The target is dTDP-4-dehydrorhamnose reductase from Bacteroidota, and the starting design is a 63-residue minibinder. All structures here are models, and every binding outcome is predicted from them rather than measured.

Target sequence: MNGFNLKKIKIILNWQIYHYLILIKICMPSYLVTGAEGQLGKCFKKVANEFPIHKLIFASKNKVDITRPKTLKIFFDDHPLDGIINCAAYTQVDQAEESPEKAYQINVDGIKNLIAFAEEKTLSIVNFSTDYIFDGTSKSNYSEDHTPNPLNIYGKTKYKAEILLKNAKCINTTFRVSWMFSPFGSNFVKTALNNINKKRNLCVVDDQKGRLTYGIDLARVVLSNIDQNHFFDYDCYNYALMGETTWFDLAKKIKLIKKSNCEIIPCSSKQYFTRALRPKNSILDTSRIETHLSLKILDWTSALDDCLNRIEGKI

Starting binder: DDYLFFPMLALEGEEGDILFEIFKLIKKLGKSGKIDPDELDELFKKFNEAVKEYYKKKAKEDN

The two are predicted to dock like this:
């Protein structure tokens, strides 16, 4: 029989594709995104349509409050889920020094509550941590295996959350990120852009080195990889954009892009008071995620251009 | 309201412009090496006190 029936082969292939499409629809993985109205939660909402195989449920603090177990119980009883993407956090680094109880309640007790329900309901947890778990004394970039020593209350609360998740029985992983920005919420890029557009003169810290994180790109990294078998192999991944920088160099880059004539001068963190101590070096080593998830990480200047274009409504 | 905008300080208006020029002068004086380091630290402390009062005034005016 020299001729395969091409019509029959096409029919068989079409049935295999149809069955696969039905299986995807029936087995569609579903995730609760907590903190949906915050900066990172809005980034996940922005890119959700790029990943239609996921059912993402975005819950306001009114419906799902990680500090209130009763709200979690009602939600998890009503919604069968595969996992939780936790974007709920207290992120006001300086204010945490004055209100440590609020930072602990959300960042520590909130994680305890999520773990309890994830263990009971067999849910995965994706959590987010910070470069502020490090003290900045290292002469090399910070790997996932570097011993934490946080300098401030915010960093201490996020480190406690990492310890809780490491000891949890539920499947989980934590992304350590640094210097997050996006078109949403409050961040350095939006604050600097606003001051530059108002032609204000700026003194900007130049003695802290780090890597930026673009919240839209981070959300894409999570959603494109969360269903892969090897995603949860590590309990922690460092993630940040390519390129080391300073807050001062970032502010100057925004000024250059905006063609502003405002004056920006450098200052040291020693030259004026801040409530929270911050590390002078918090450069994360991202080799683990680049290799294990086969990532080509975007450079920070390209991410900044995308962010500014979105803020200005150009894309 | 955050009266010190970490990691930046933004100054505007007549008082803000004066504070910005004062800050530049203190930095220039520090780079000259002609001032005792303890005196330079005291100048920066006084500057930060003036900036705190500036932001307190701005917070009242914006409310």
């Amino acid at each position: 029989m020299n001729g395969f029936n091409l019509k029959k082969i096409k029919i068989i292939l079409n049935w295999q594709i149809y069955h696969y499409l039905i299986l995807i629809k029936i087995c569609m993985p579903s995730y609760l995104v907590t903190g949906a109205e915050g900066q990172l939660g809005k980034c996940f909402k922005k890119v959700a349509n790029e990943f239609p195989i996921h059912k993402l449920i975005f819950a306001s603090k009114n419906k799902v409050d990680i500090t209130r177990p009763k709200t979690l119980k009602i939600f998890f009883d009503d919604h069968p889920l595969d996992g939780i993407i936790n974007c709920a956090a207290y992120t006001q680094v300086d204010q945490a020094e004055e209100s440590p109880e609020k930072a602990y309640q959300i960042n520590v007790d909130g994680i305890k509550n999520l773990i309890a329900f994830a263990e009971e309901k067999t849910l995965s947890i994706v959590n987010f941590s910070t470069d502020y778990i490090f003290d900045g004394t290292s002469k090399s970039n910070y790997s996932e295996d570097h011993t934490p020593n946080p300098l401030n209350i915010y960093g201490k609360t996020k480190y406690k959350a990492e310890i809780l998740l490491k000891n949890a029985k539920c499947i989980n992983t934590t992304f350590r990120v640094s210097w997050m920005f996006s078109p949403f919420g409050s961040n350095f890029v939006k604050t600097a852009l606003n001051n530059i557009n108002k032609k204000r003169n700026l003194c900007v810290v130049d003695d802290q080195k780090g890597r930026l994180t673009y919240g839209i790109d981070l959300a894409r990294v999570v959603l494109s990889n969360i269903d892969q078998n090897h995603f949860f192999d590590y309990d922690c991944y460092n993630y940040a954009l390519m390129g080391e920088t300073t807050w001062f160099d970032l502010a100057k880059k925004i000024k250059l892009i905006k063609k502003s004539n405002c004056e920006i001068i450098p200052c040291s963190s020693k030259q004026y008071f801040t409530r929270a101590l911050r590390p002078k070096n918090s450069i994360l080593d991202t080799s683990r995620i680049e290799t294990h998830l086969s990532l080509k990480i975007l450079d920070w200047t390209s991410a900044l251009d995308d962010c500014l274009n979105r803020i200005e409504g150009k894309i | 309201d955050d009266y010190l905008f970490f990691p930046m300080l933004a100054l505007e208006g007549e008082e803000g412009d004066i504070l910005f020029e004062i800050f530049k002068l203190i930095k220039k004086l520090g780079k000259s090496g002609k001032i005792d380091p303890d005196e330079l630290d005291e100048l920066f402390k006084k500057f930060n006190e003036a900036v705190k009062e500036y932001y307190k005034k701005k917070a009242k005016e914006d409310n």

The binder lays a short strand along the target's own, with Pro7, Leu9 and Leu11 making backbone hydrogen bonds to target Val205, Cys203 and Asn201. Its first helix covers target Cys203 and Ile265, and its second reaches the target loop around Gln271. This design is the first running best.

## Design 1: K24Y

The binder bearing K24Y is predicted to stick to the target worse than the running best. Lys24, on the first helix, lies against target Ile265 and forms a salt bridge with Glu263. Tyrosine cannot supply that charge, a plausible cause, though the variant has no reliably modeled pose.

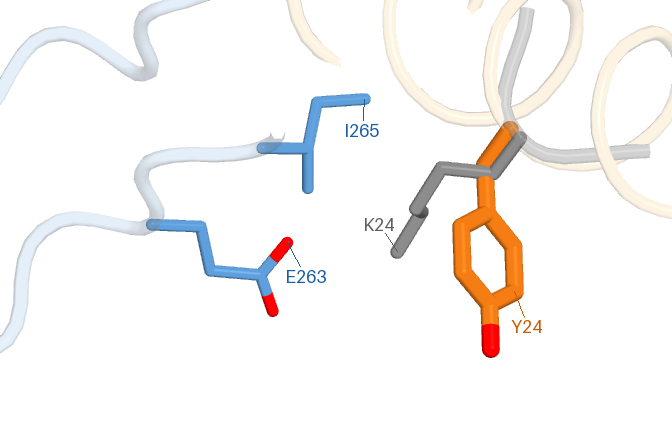
K24Y beside target Glu263 and Ile265, with the old side chain gray, the new one orange and target residues blue. Throughout, dashed lines are the polar contacts of just the one model drawn; some don't hold up in repeat predictions, and the text doesn't count them.

## Design 2: P7L

P7L, placed in the running best, leaves predicted binding about where it was. Just ahead of the binder's strand, leucine keeps proline's contacts with target Phe188 and Trp247 and the backbone bond to Val205, but loses the packing against Val205. Pro7 stays.

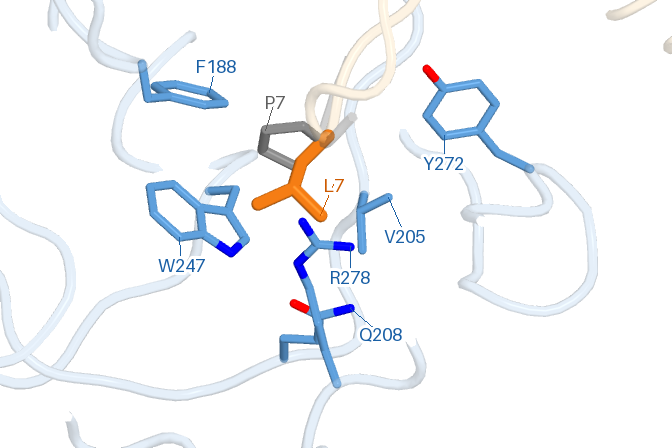
P7L among target Phe188, Val205 and Trp247.

## Design 3: F20G

The F20G variant is expected to bind less tightly than the running best. From the first helix, Phe20 covers target Asn201, Cys203, Glu263 and Ile265. Glycine removes the ring and may also loosen the helix; how this variant sits is uncertain.

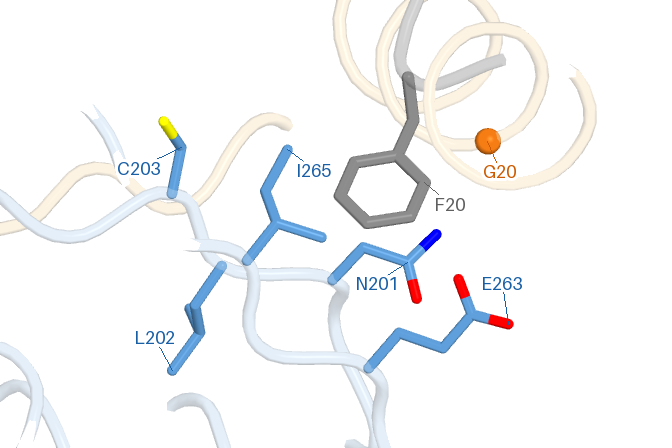
F20G facing target Asn201, Cys203, Glu263 and Ile265.

## Design 4: D2S, A10T, L11I

With D2S, A10T and L11I, the binder is predicted to hold the target worse than the running best. Binder Asp2 has no lasting contact, while on the strand Ala10 meets target Asn195 and Arg200, and Leu11 pairs with target Asn201. Two β-branched side chains might crowd this pairing, but no dependable pose emerges and no single replacement can be blamed.

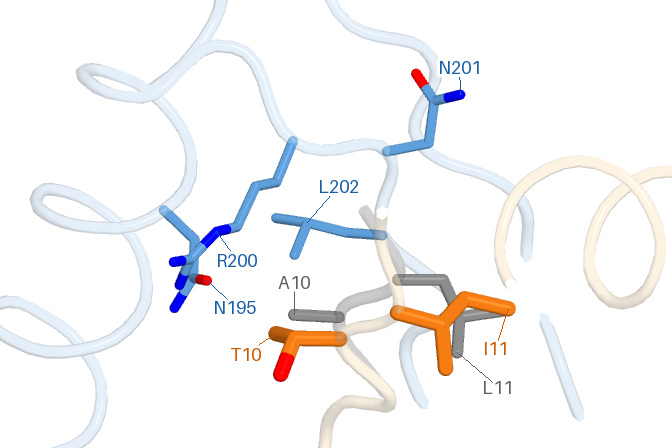
A10T and L11I near target Asn195, Arg200 and Asn201.

## Design 5: F44I

Placing F44I in the running best leaves computed binding essentially unchanged. On the second helix, isoleucine rests against target Gln271 as phenylalanine does, suggesting that this contact needs no aromatic ring. Phe44 stays.

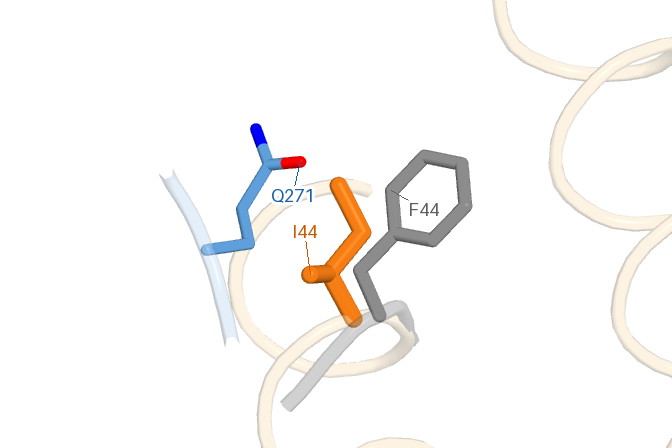
F44I next to target Gln271.

## Design 6: K27Q

The K27Q variant is predicted to bind far more tightly than the running best. On the first helix, Gln27 keeps lysine's hydrogen bond to the backbone of target Pro266 and adds one to Gln271. An amide can both donate and accept hydrogen bonds, which probably suits these partners.

Binder Phe6 also moves, leaving target Val205, Thr274 and Arg278 for Asn187, Phe188 and Thr191, and this may contribute. K27Q is carried forward.

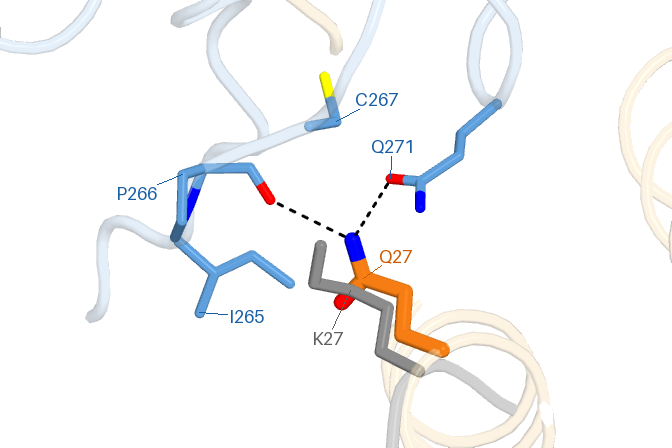
K27Q with target Ile265, Pro266, Cys267 and Gln271.

## Design 7: F23T

The binder bearing F23T is modeled as sticking far worse than the running best. Phe23, on the first helix, spans target Cys203, Ile265, Cys267 and Gln271. The smaller, more polar threonine reaches only Cys203 and Ile265, likely leaving a largely nonpolar patch underfilled. Binder Phe6 also returns to its earlier site.

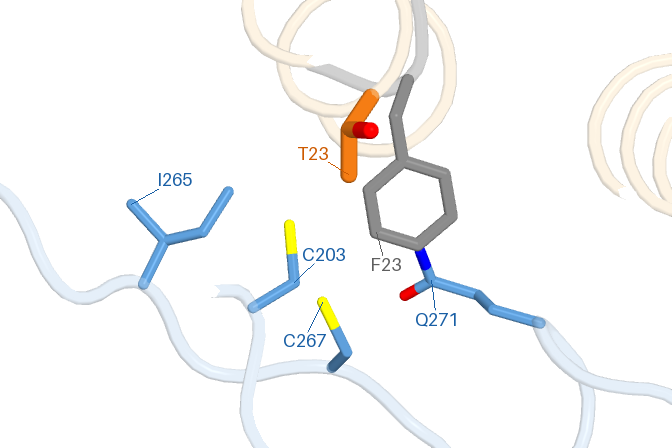
F23T opposite target Cys203, Ile265, Cys267 and Gln271.

## Design 8: P7L, I26L, K45E

P7L, I26L and K45E together shift predicted binding unfavorably from the running best. Leu7 again gives up packing against target Val205, and binder Phe6 loses target Asn187 and Thr191. In the binder's helices, position 26 has no stable target contact either way, while Glu45 lacks lysine's contact with target Phe273. The replacements' separate costs are unresolved.

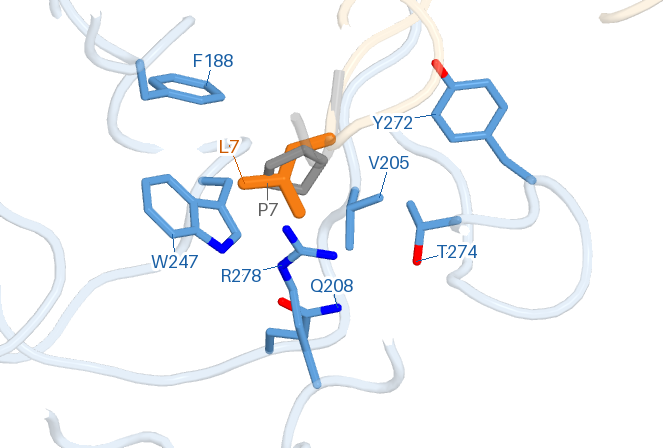
P7L with target Phe188, Val205, Trp247 and Thr274.

## Design 9: L4S, F5G, F44Y

The variant with L4S, F5G and F44Y is expected to bind more tightly than the running best. In the binder's opening loop, Leu4 rests on target Arg275, which Ser4 only grazes, and position 5 has just glancing contacts before and after. Tyr44 adds a hydrogen bond to target Gln271. Elsewhere, binder Pro7 gains target Arg278, and binder Ala10 gains target Arg200. This comparison alone cannot assign credit, and all three replacements go forward.

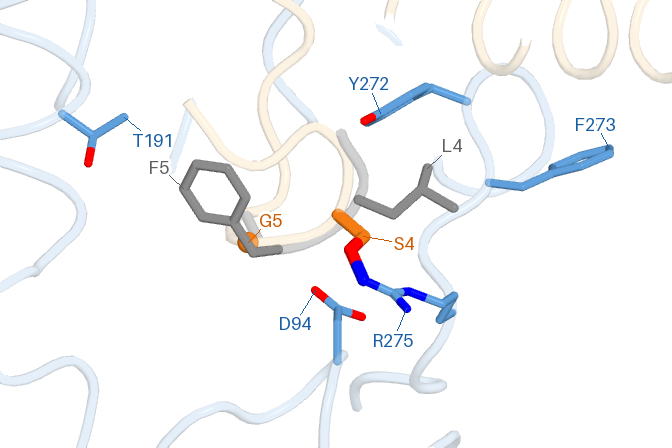
L4S and F5G near target Asp94, Phe273 and Arg275.

## Design 10: N48L

The binder bearing N48L is predicted to stick far worse than the running best. Asn48, on the second helix, hydrogen-bonds to the backbone of target Gln271 and Phe273. Leucine lies against target Tyr272 and Phe273, but its side chain cannot make those bonds, and nonpolar contact apparently does not compensate. Binder Asp17 also loses its hydrogen bond to target Asn201.

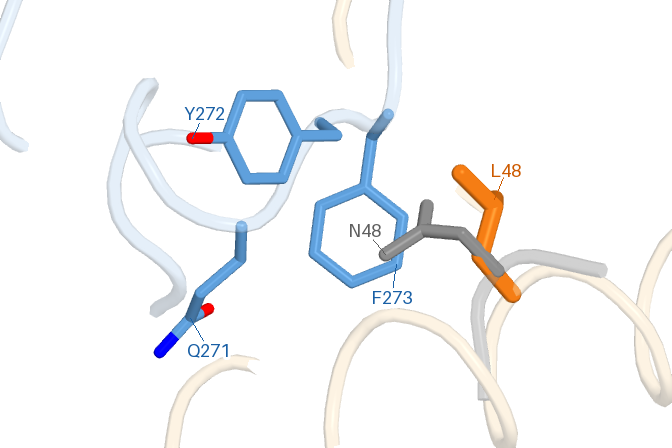
N48L beside target Gln271, Tyr272 and Phe273.

## Design 11: F47T

F47T, placed in the running best, shifts computed binding unfavorably. Phe47, on the second helix, only brushes target Gln271, so losing that contact explains little. The effect may be indirect: binder Phe23 loses target Ile265 and Cys267, as though Phe47 normally braces it. A new salt bridge from binder Asp41 to target Lys270 does not appear to offset this.

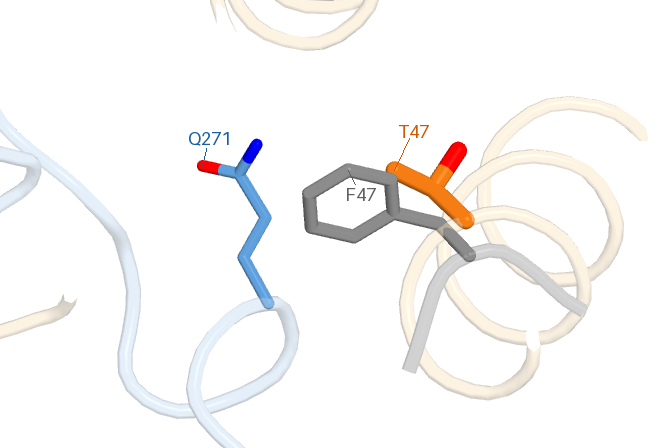
F47T near target Gln271.

## Design 12: Y44F

The Y44F variant is predicted to bind more tightly than the running best, and takes its place. Phe44 keeps the packing against target Gln271 and drops the hydrogen bond. The contacts do not explain the gain; perhaps stripping water from the hydroxyl costs more than its bond returns. With position 44 restored, the improvement in design 9 traces to L4S and F5G as a pair.

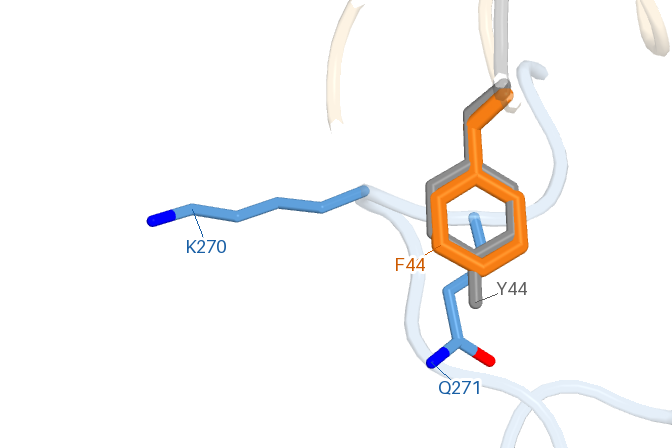
Y44F alongside target Lys270 and Gln271.

## Design 13: M8Y, K24R, F44A

With M8Y, K24R and F44A, the binder is expected to hold the target far worse than the running best. On the binder's strand, Met8 nestles among target Phe188, Thr191, Ala192, Leu202 and Val204, where a rigid tyrosine may not fit. Arg24 keeps the charge that pairs with target Glu263 but changes its shape, and Ala44 has little to offer target Gln271. The complex cannot be placed reliably, so the cause remains open.

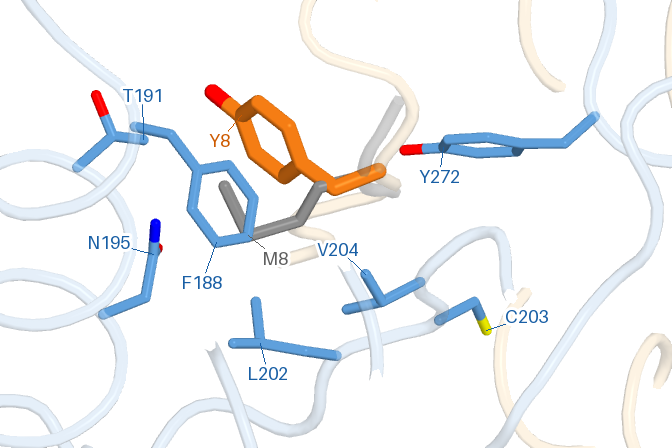
M8Y among target Phe188, Thr191, Leu202 and Val204.

## Design 14: F20S

Putting F20S into the running best shifts predicted binding unfavorably. Ser20 retains target Asn201 but loses Cys203, Glu263 and Ile265. Taken with the glycine variant, this suggests that the position needs a large nonpolar side chain.

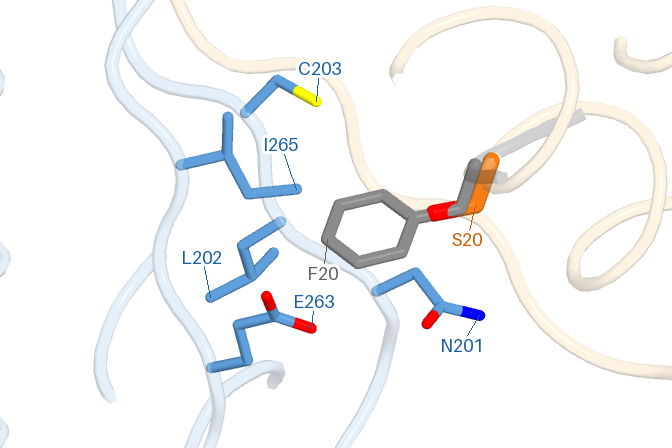
F20S facing target Asn201, Cys203, Glu263 and Ile265.

## Design 15: P7L

The P7L variant is now predicted to bind far less tightly than the running best. Leu7 keeps the backbone bond but trades packing against target Val205 for Phe188, while binder Phe6 loses target Asn187, Phe188 and Thr191. Leucine may compete with its neighbor for that surface. This would fit the partial displacement in design 8 and the tolerance in design 2, where Phe6 starts elsewhere. Binder Glu21 also comes near the like-charged target Glu263.

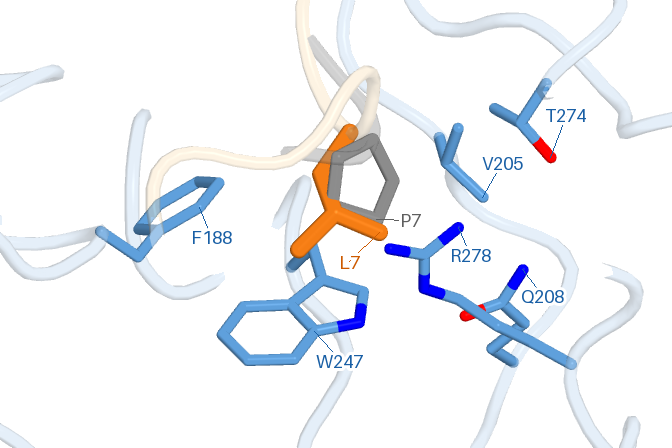
P7L amid target Phe188, Val205, Trp247 and Arg278.

## Design 16: L9M

The binder bearing L9M is modeled as sticking about as well as the running best. Methionine preserves the strand's backbone bond to target Cys203 and the packing against Cys203 and Tyr272, so either nonpolar side chain seems adequate. Leu9 stays.

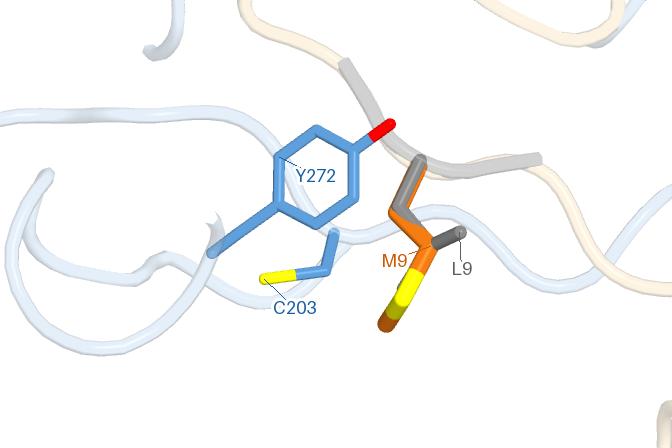
L9M beside target Cys203 and Tyr272.

## The overall best

Design 12, which differs from the start by L4S, F5G and K27Q, is the overall best. It is predicted to bind far better than the starting design, and its interface is modeled with confidence.

Final binder: DDYSGFPMLALEGEEGDILFEIFKLIQKLGKSGKIDPDELDELFKKFNEAVKEYYKKKAKEDN

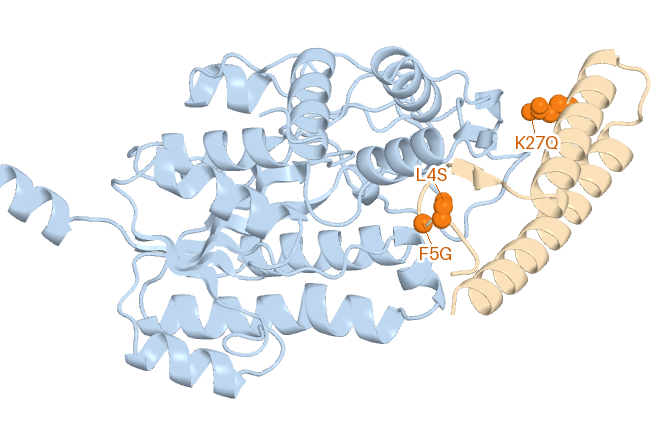
The final complex, with the target pale blue, the binder pale orange and side chains that differ from the start as orange spheres.

## What this target wants

The predictions favor a binder strand paired with target Asn201 through Val205, with proline at binder position 7 and Phe6 and Met8 against the target helix bearing Phe188. Position 9 accepts leucine or methionine, and the small Ser4 and Gly5 are favored as a pair.

On the binder's helices, they favor large nonpolar rings at 20 and 23 over target Cys203 and Ile265, with Phe47 as a possible support. Around these sit polar side chains: Lys24 opposite target Glu263, and amides at 27 and 48 that hydrogen-bond to the target backbone. Position 44 tolerates isoleucine and prefers phenylalanine to tyrosine, despite tyrosine's extra hydrogen bond.

The predictions argue against shrinking binder positions 20, 23 or 47, putting tyrosine at 24 or leucine at 48, and using leucine at 7 once Phe6 lies against target Phe188.